Antibody substitutions at the surface of a CENP-V/GFA domain

The target, a CENP-V/GFA domain-containing protein from Pseudomonadota: MQTEKTLNGECLCGEVSWKMNGPYEFFGMCQCSRCRKVTGAAFATNLFVKPEQFVWLSGENNRGEFALPSPNTFGNAFCHNCGSRVPRQTSRGWMLLPLGSSIKSPNIKPTLVCPEDHTDWFTRLDEII

The starting antibody Fv: VH: QVQLVQSGAEVKKPGSSVKVSCKASGYTFTTADISWVRQAPGQGLEYLGIIILLNDKTNYNEKFKGRVTITADKSTSTAYMELSSLRSEDTAVYYCARDFAFSEFPIALMAVWGQGTMVTVSS VL: DVVMTQSPLSLPVTLGQPASISCRSSQSLRLDRDLSLLYWFQQRPGQSPRRLIYEASKRSSGVPDRFSGSGSGTDFTLKISRVEAEDVGVYYCMQAIQDPLTFGQGTKLEIK

The target site combines aromatic side chains (Phe26, Phe48, Phe74, Trp94), basic ones (Arg34, Lys37, Arg88, Arg92) and an acidic loop segment (Glu116, Asp117). Antibody residues are marked heavy or light, and numbering is sequential along each chain. All structures and outcomes are computed, not measured, and reflect how a predictive model rates each interface. Each variant is compared with the current lead, initially the starting design.

Problem: What follows from heavy Thr30 to Ile with heavy Ile107 to Phe?

Solution: The pair is predicted to be tolerated, and the lead stays. Heavy position 30 still only grazes target Trp94, while heavy Phe107 takes over the isoleucine's contact with target Cys114. Gains and losses elsewhere may cancel.

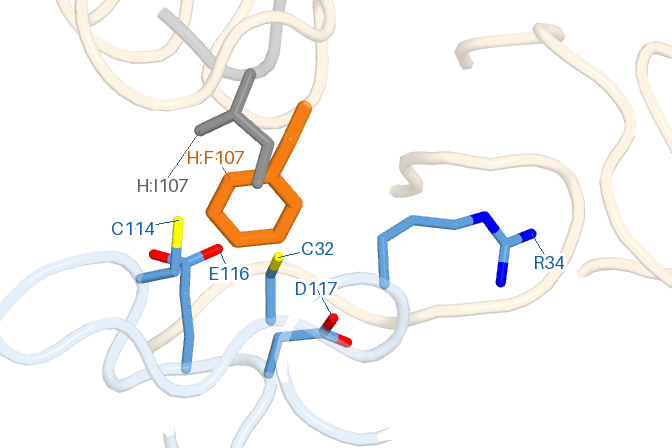
Heavy Ile107 to Phe, with the old side chain gray, the new one orange, and target residues including Cys114 and Glu116 blue. Only one of the repeated predictions is pictured each time, with dashes for its possible hydrogen bonds; some don't hold up in repeat predictions, and the text doesn't count them.

Problem: How do heavy Phe100 to Asp and heavy Phe105 to Val fare together?

Solution: The variant ranks worse and is dropped. Heavy position 100 loses target Phe26, and heavy 105 keeps target Arg34 but loses Phe74. Lost aromatic packing is a plausible cause, though neither substitution is isolated.

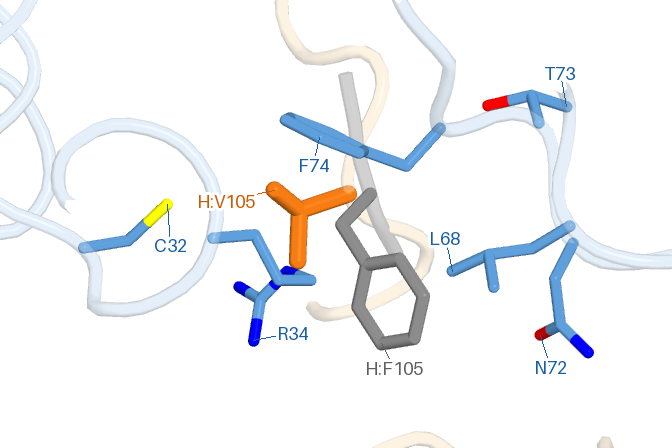
Heavy Phe105 to Val, beside target Arg34 and Phe74.

Problem: What about heavy Leu54 to Ile with light Tyr54 to His?

Solution: The ranking is about level, so the lead stands. Heavy Ile54 keeps target Trp94 and trades Gly93 for Lys50. Either ring at light 54, a framework position, only brushes target Glu116.

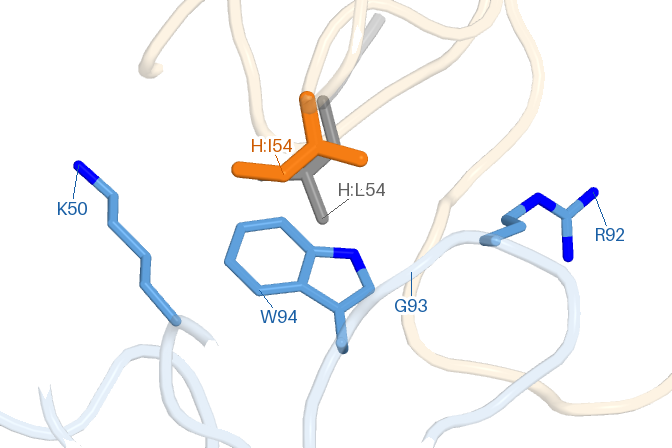
Heavy Leu54 to Ile, near target Lys50, Gly93 and Trp94.

Problem: How does heavy Leu54 to Trp with heavy Phe100 to Trp rank?

Solution: It ranks about the same and is not kept. Heavy Trp54 retains target Gly93 and Trp94 and adds a hydrogen bond to the Arg92 backbone. Heavy Trp100 retains target Phe26 and reaches Val113. The extra contact brings no evident benefit.

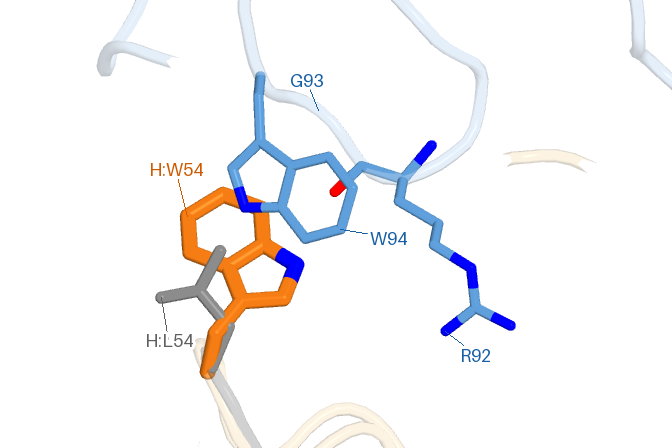
Heavy Leu54 to Trp near target Arg92 and Trp94, with the old binder overlaid on the new pose.

Problem: What is the effect of heavy Asp33 to Tyr with light Asp32 to Gln?

Solution: The pair is predicted to be severely damaging and is discarded. In the lead, heavy Asp33 in CDR-H1 forms a salt bridge with target Arg92, whereas light Asp32 hardly meets target Lys37. The variant cannot be placed reliably, so blaming the loss of that charge pair is an inference.

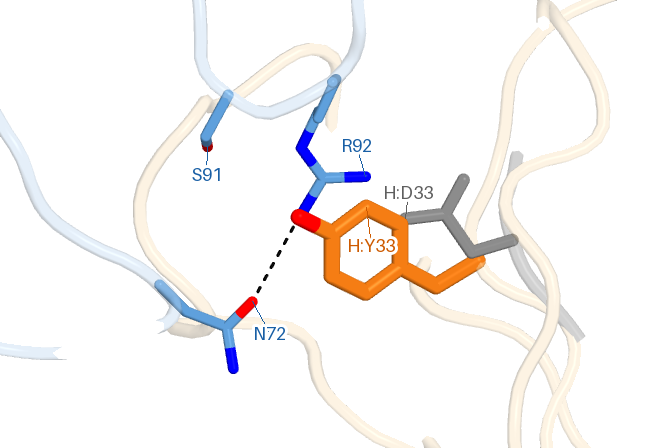
Heavy Asp33 to Tyr, beside target Asn72, Ser91 and Arg92.

Problem: What does heavy Asn55 to Glu do alone?

Solution: It ranks worse, leaving the lead in place. The asparagine sits at the fringe of target Arg92, where an acid might seem welcome. The variant's binding geometry is uncertain, however, and contacts cannot explain the decline.

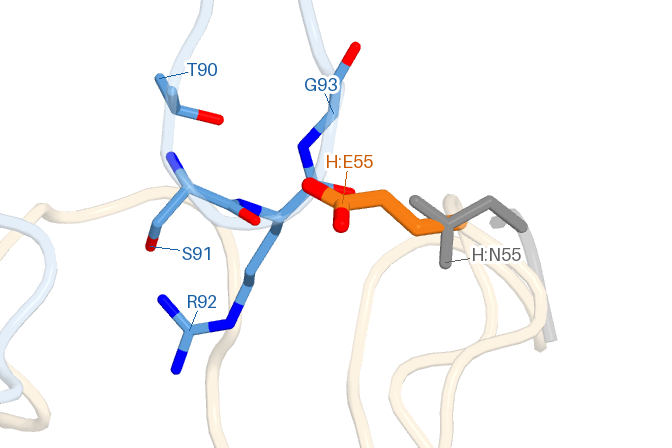
Heavy Asn55 to Glu, overlaid on the earlier pose near target Ser91 and Arg92.

Problem: How do heavy Ala101 to Trp and light Glu55 to Gln fare?

Solution: Together they are predicted to be damaging and are set aside. Heavy Ala101 lightly touches target Arg92 and Trp94. Light Glu55 pairs with target Arg34, though it also lies near the like-charged Asp117. Crowding or a lost salt bridge could be responsible, but no dependable pose emerges.

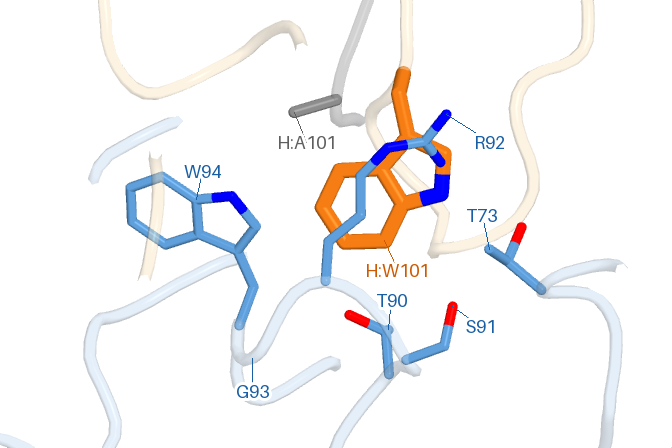
Heavy Ala101 to Trp, overlaid on the earlier pose near target Arg92 and Trp94.

Problem: What comes of heavy Leu54 to Asp with light Leu31 to Val?

Solution: This variant ranks worse, and the lead holds. Heavy Leu54 rests against target Gly93 and Trp94, and light Leu31 against target Leu68 and Ser70. Charging one and shortening the other may spoil that packing, although the new arrangement is unresolved.

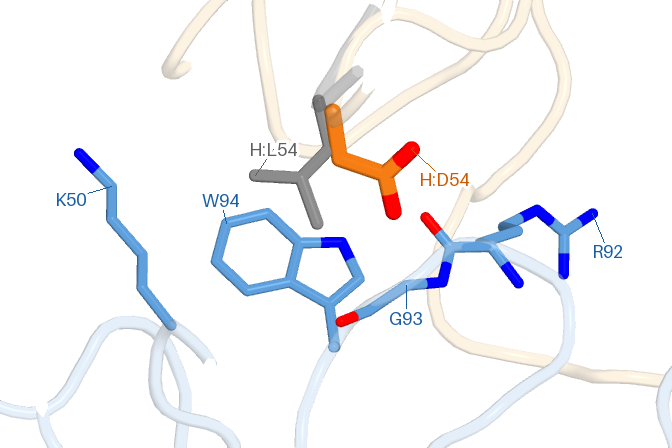
Heavy Leu54 to Asp, overlaid on the earlier pose near target Gly93 and Trp94.

Problem: How does heavy Asn55 to Ala compare?

Solution: Alanine is predicted to be tolerated, without displacing the lead. Both side chains merely skim target Arg92. The asparagine seems dispensable, suggesting that the earlier penalty comes from introducing glutamate.

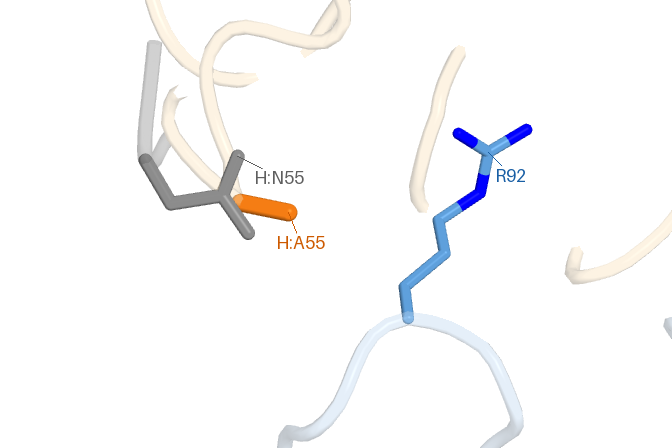
Heavy Asn55 to Ala near target Arg92, with the old binder overlaid on the new pose.

Problem: What happens with light Leu35 to Asn?

Solution: It ranks better and becomes the current lead. This CDR-L1 leucine lies against target Arg34, while asparagine makes only glancing contact with Ser33 and Arg34. A small amide may suit this polar helix better, though the contacts alone do not explain the gain.

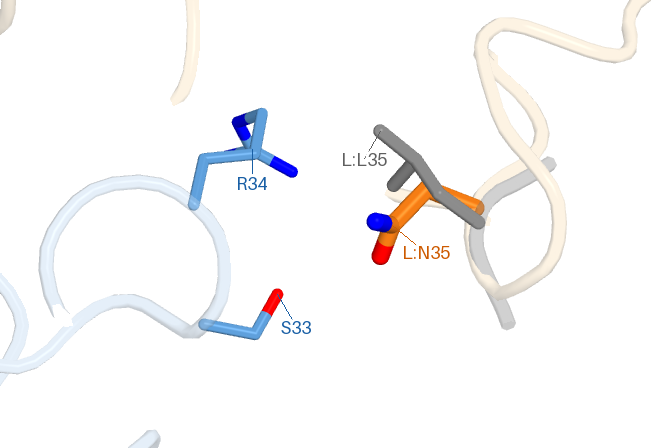
Light Leu35 to Asn, beside target Ser33 and Arg34.

Problem: What does heavy Thr30 to Ile with light Tyr54 to Ala bring?

Solution: The pair is predicted to be advantageous, and both are carried forward. Heavy Ile30 settles against target Trp94, which threonine only grazes. Light Ala54 gives up the tyrosine's hydrogen bond and packing with target Glu116, while light Asp32 gains a salt bridge to target Arg34. Heavy Ile30 also appears in an earlier neutral pair, so it cannot simply take the credit.

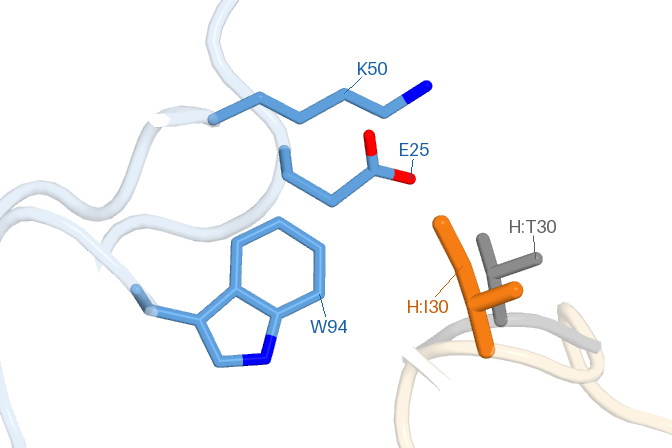
Heavy Thr30 to Ile, near target Glu25, Lys50 and Trp94.

Problem: How do heavy Ala32 to Gly and heavy Phe105 to Val rank together?

Solution: They rank better, giving a new lead. Heavy position 32 has no stable target contact either way. Heavy Phe105, by now lying against target Cys30, Cys32 and Cys114, gives way to a valine against Arg34 and Phe74. Heavy Asp99 also gains a salt bridge to target Arg92. The loops may settle differently, but neither substitution is isolated. The same valine is part of an earlier damaging pair, so its company appears to matter.

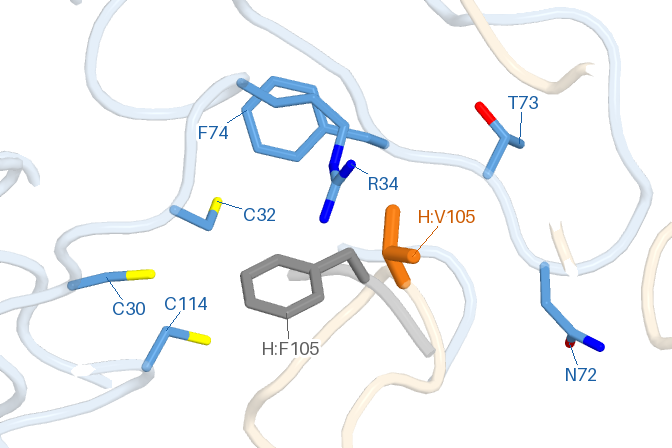
Heavy Phe105 to Val, among target Cys30, Cys32, Arg34, Phe74 and Cys114.

Problem: What is the effect of heavy Leu54 to Phe?

Solution: Phenylalanine is predicted to be damaging, so leucine stays. The ring keeps target Lys50, Gly93 and Trp94 and adds Pro51, while heavy Ile30 loses target Glu25. The cause is unclear, and bulk alone is a poor explanation given the earlier tolerated tryptophan.

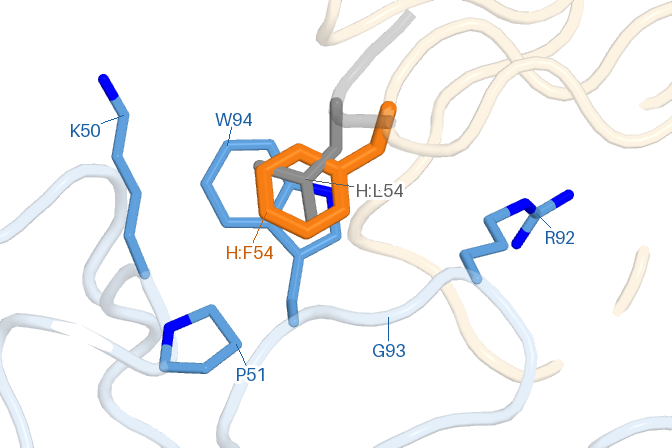
Heavy Leu54 to Phe, near target Lys50, Pro51 and Trp94.

Problem: What about light Asn35 to Leu?

Solution: The reversal ranks worse, and asparagine is retained. In the current lead it hydrogen bonds to target Ser33, whereas leucine cannot and leans on Arg34. Light Ile97 also loses its backbone hydrogen bond to target Ser70. This supports a polar preference at light 35.

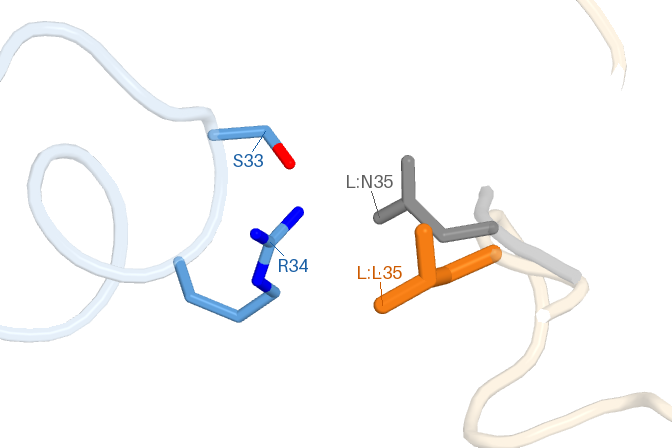
Light Asn35 to Leu, beside target Ser33 and Arg34.

Problem: How does heavy Leu54 to Tyr with heavy Val105 to Tyr fare?

Solution: It ranks far worse and is dropped. Heavy Tyr54 adds target Pro51, as phenylalanine does. Heavy Tyr105 loses target Arg34 and Phe74 and finds no lasting replacement. That vacated patch may deepen the penalty, though both substitutions could contribute.

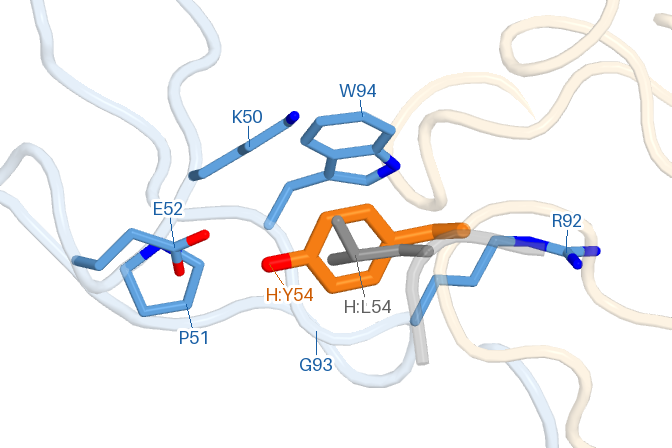
Heavy Leu54 to Tyr, near target Lys50, Pro51 and Trp94.

Problem: What does heavy Glu104 to Ser do?

Solution: Serine is predicted to be tolerated, and the lead is unchanged. The CDR-H3 glutamate forms a salt bridge with target Arg88 and lies against Phe74 and Thr90. Serine instead meets target Cys32 and hydrogen bonds to Arg34, which may compensate.

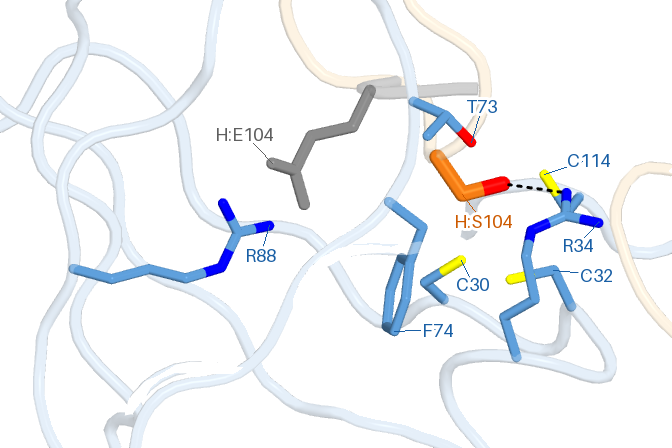
Heavy Glu104 to Ser, among target Cys32, Arg34, Phe74 and Arg88.

Problem: What follows from light Lys58 to Leu with light Ala96 to Pro?

Solution: The variant ranks about level and is not adopted. Light Lys58 pairs with target Asp117 but sits near the positive Arg34. Leucine removes both attraction and repulsion, perhaps an even trade, and touches target Glu116 and Asp117. Neither residue at light 96 engages the target consistently.

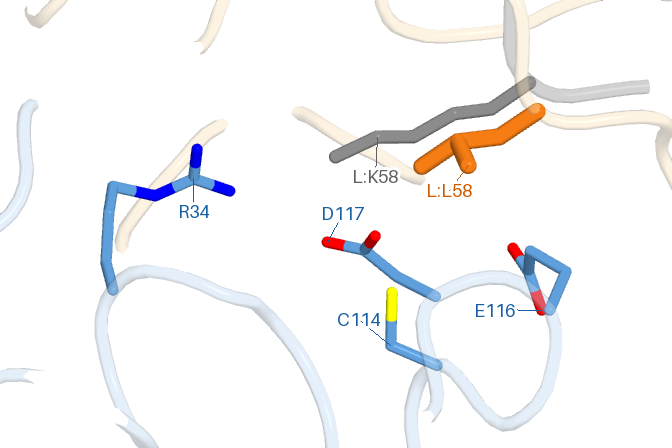
Light Lys58 to Leu, near target Arg34, Glu116 and Asp117.

The best design overall ranks far better than the start. It carries heavy Thr30 to Ile, Ala32 to Gly and Phe105 to Val, with light Leu35 to Asn and Tyr54 to Ala.

Its sequence: VH: QVQLVQSGAEVKKPGSSVKVSCKASGYTFITGDISWVRQAPGQGLEYLGIIILLNDKTNYNEKFKGRVTITADKSTSTAYMELSSLRSEDTAVYYCARDFAFSEVPIALMAVWGQGTMVTVSS VL: DVVMTQSPLSLPVTLGQPASISCRSSQSLRLDRDNSLLYWFQQRPGQSPRRLIAEASKRSSGVPDRFSGSGSGTDFTLKISRVEAEDVGVYYCMQAIQDPLTFGQGTKLEIK

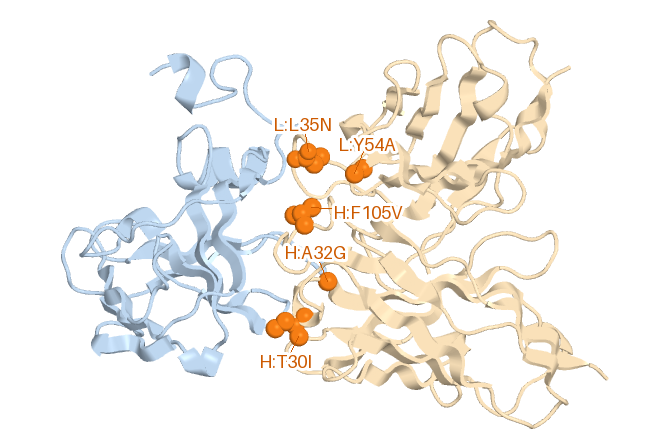
The final complex, with the target pale blue, the antibody pale orange and side chains that differ from the start as orange spheres.

The predictions favor acids facing the target's basic residues: heavy Asp33 and Asp99 at target Arg92, light Asp32 and Glu55 at target Arg34, and light Asp34 at target Lys37. The salt bridges from heavy Glu104 and light Lys58 appear replaceable.

They also favor hydrophobic cover for the target's aromatics. Heavy Phe100 and Phe102 share target Phe26, with heavy Phe102 extending to target Phe48 and Trp94. Heavy Ile30 and Leu54 also meet target Trp94, and heavy Val105, accompanied by heavy Gly32, meets target Phe74. Beside target Ser33, light 35 does better as polar asparagine than as leucine, the most cleanly isolated preference.

The substitutions to avoid, by prediction, are Glu at heavy 55 and Phe at heavy 54. Paired variants also caution against Asp or Tyr at heavy 54, Asp at heavy 100, Trp at heavy 101, Tyr at heavy 105, and removing the acids that face target Arg92 and Arg34.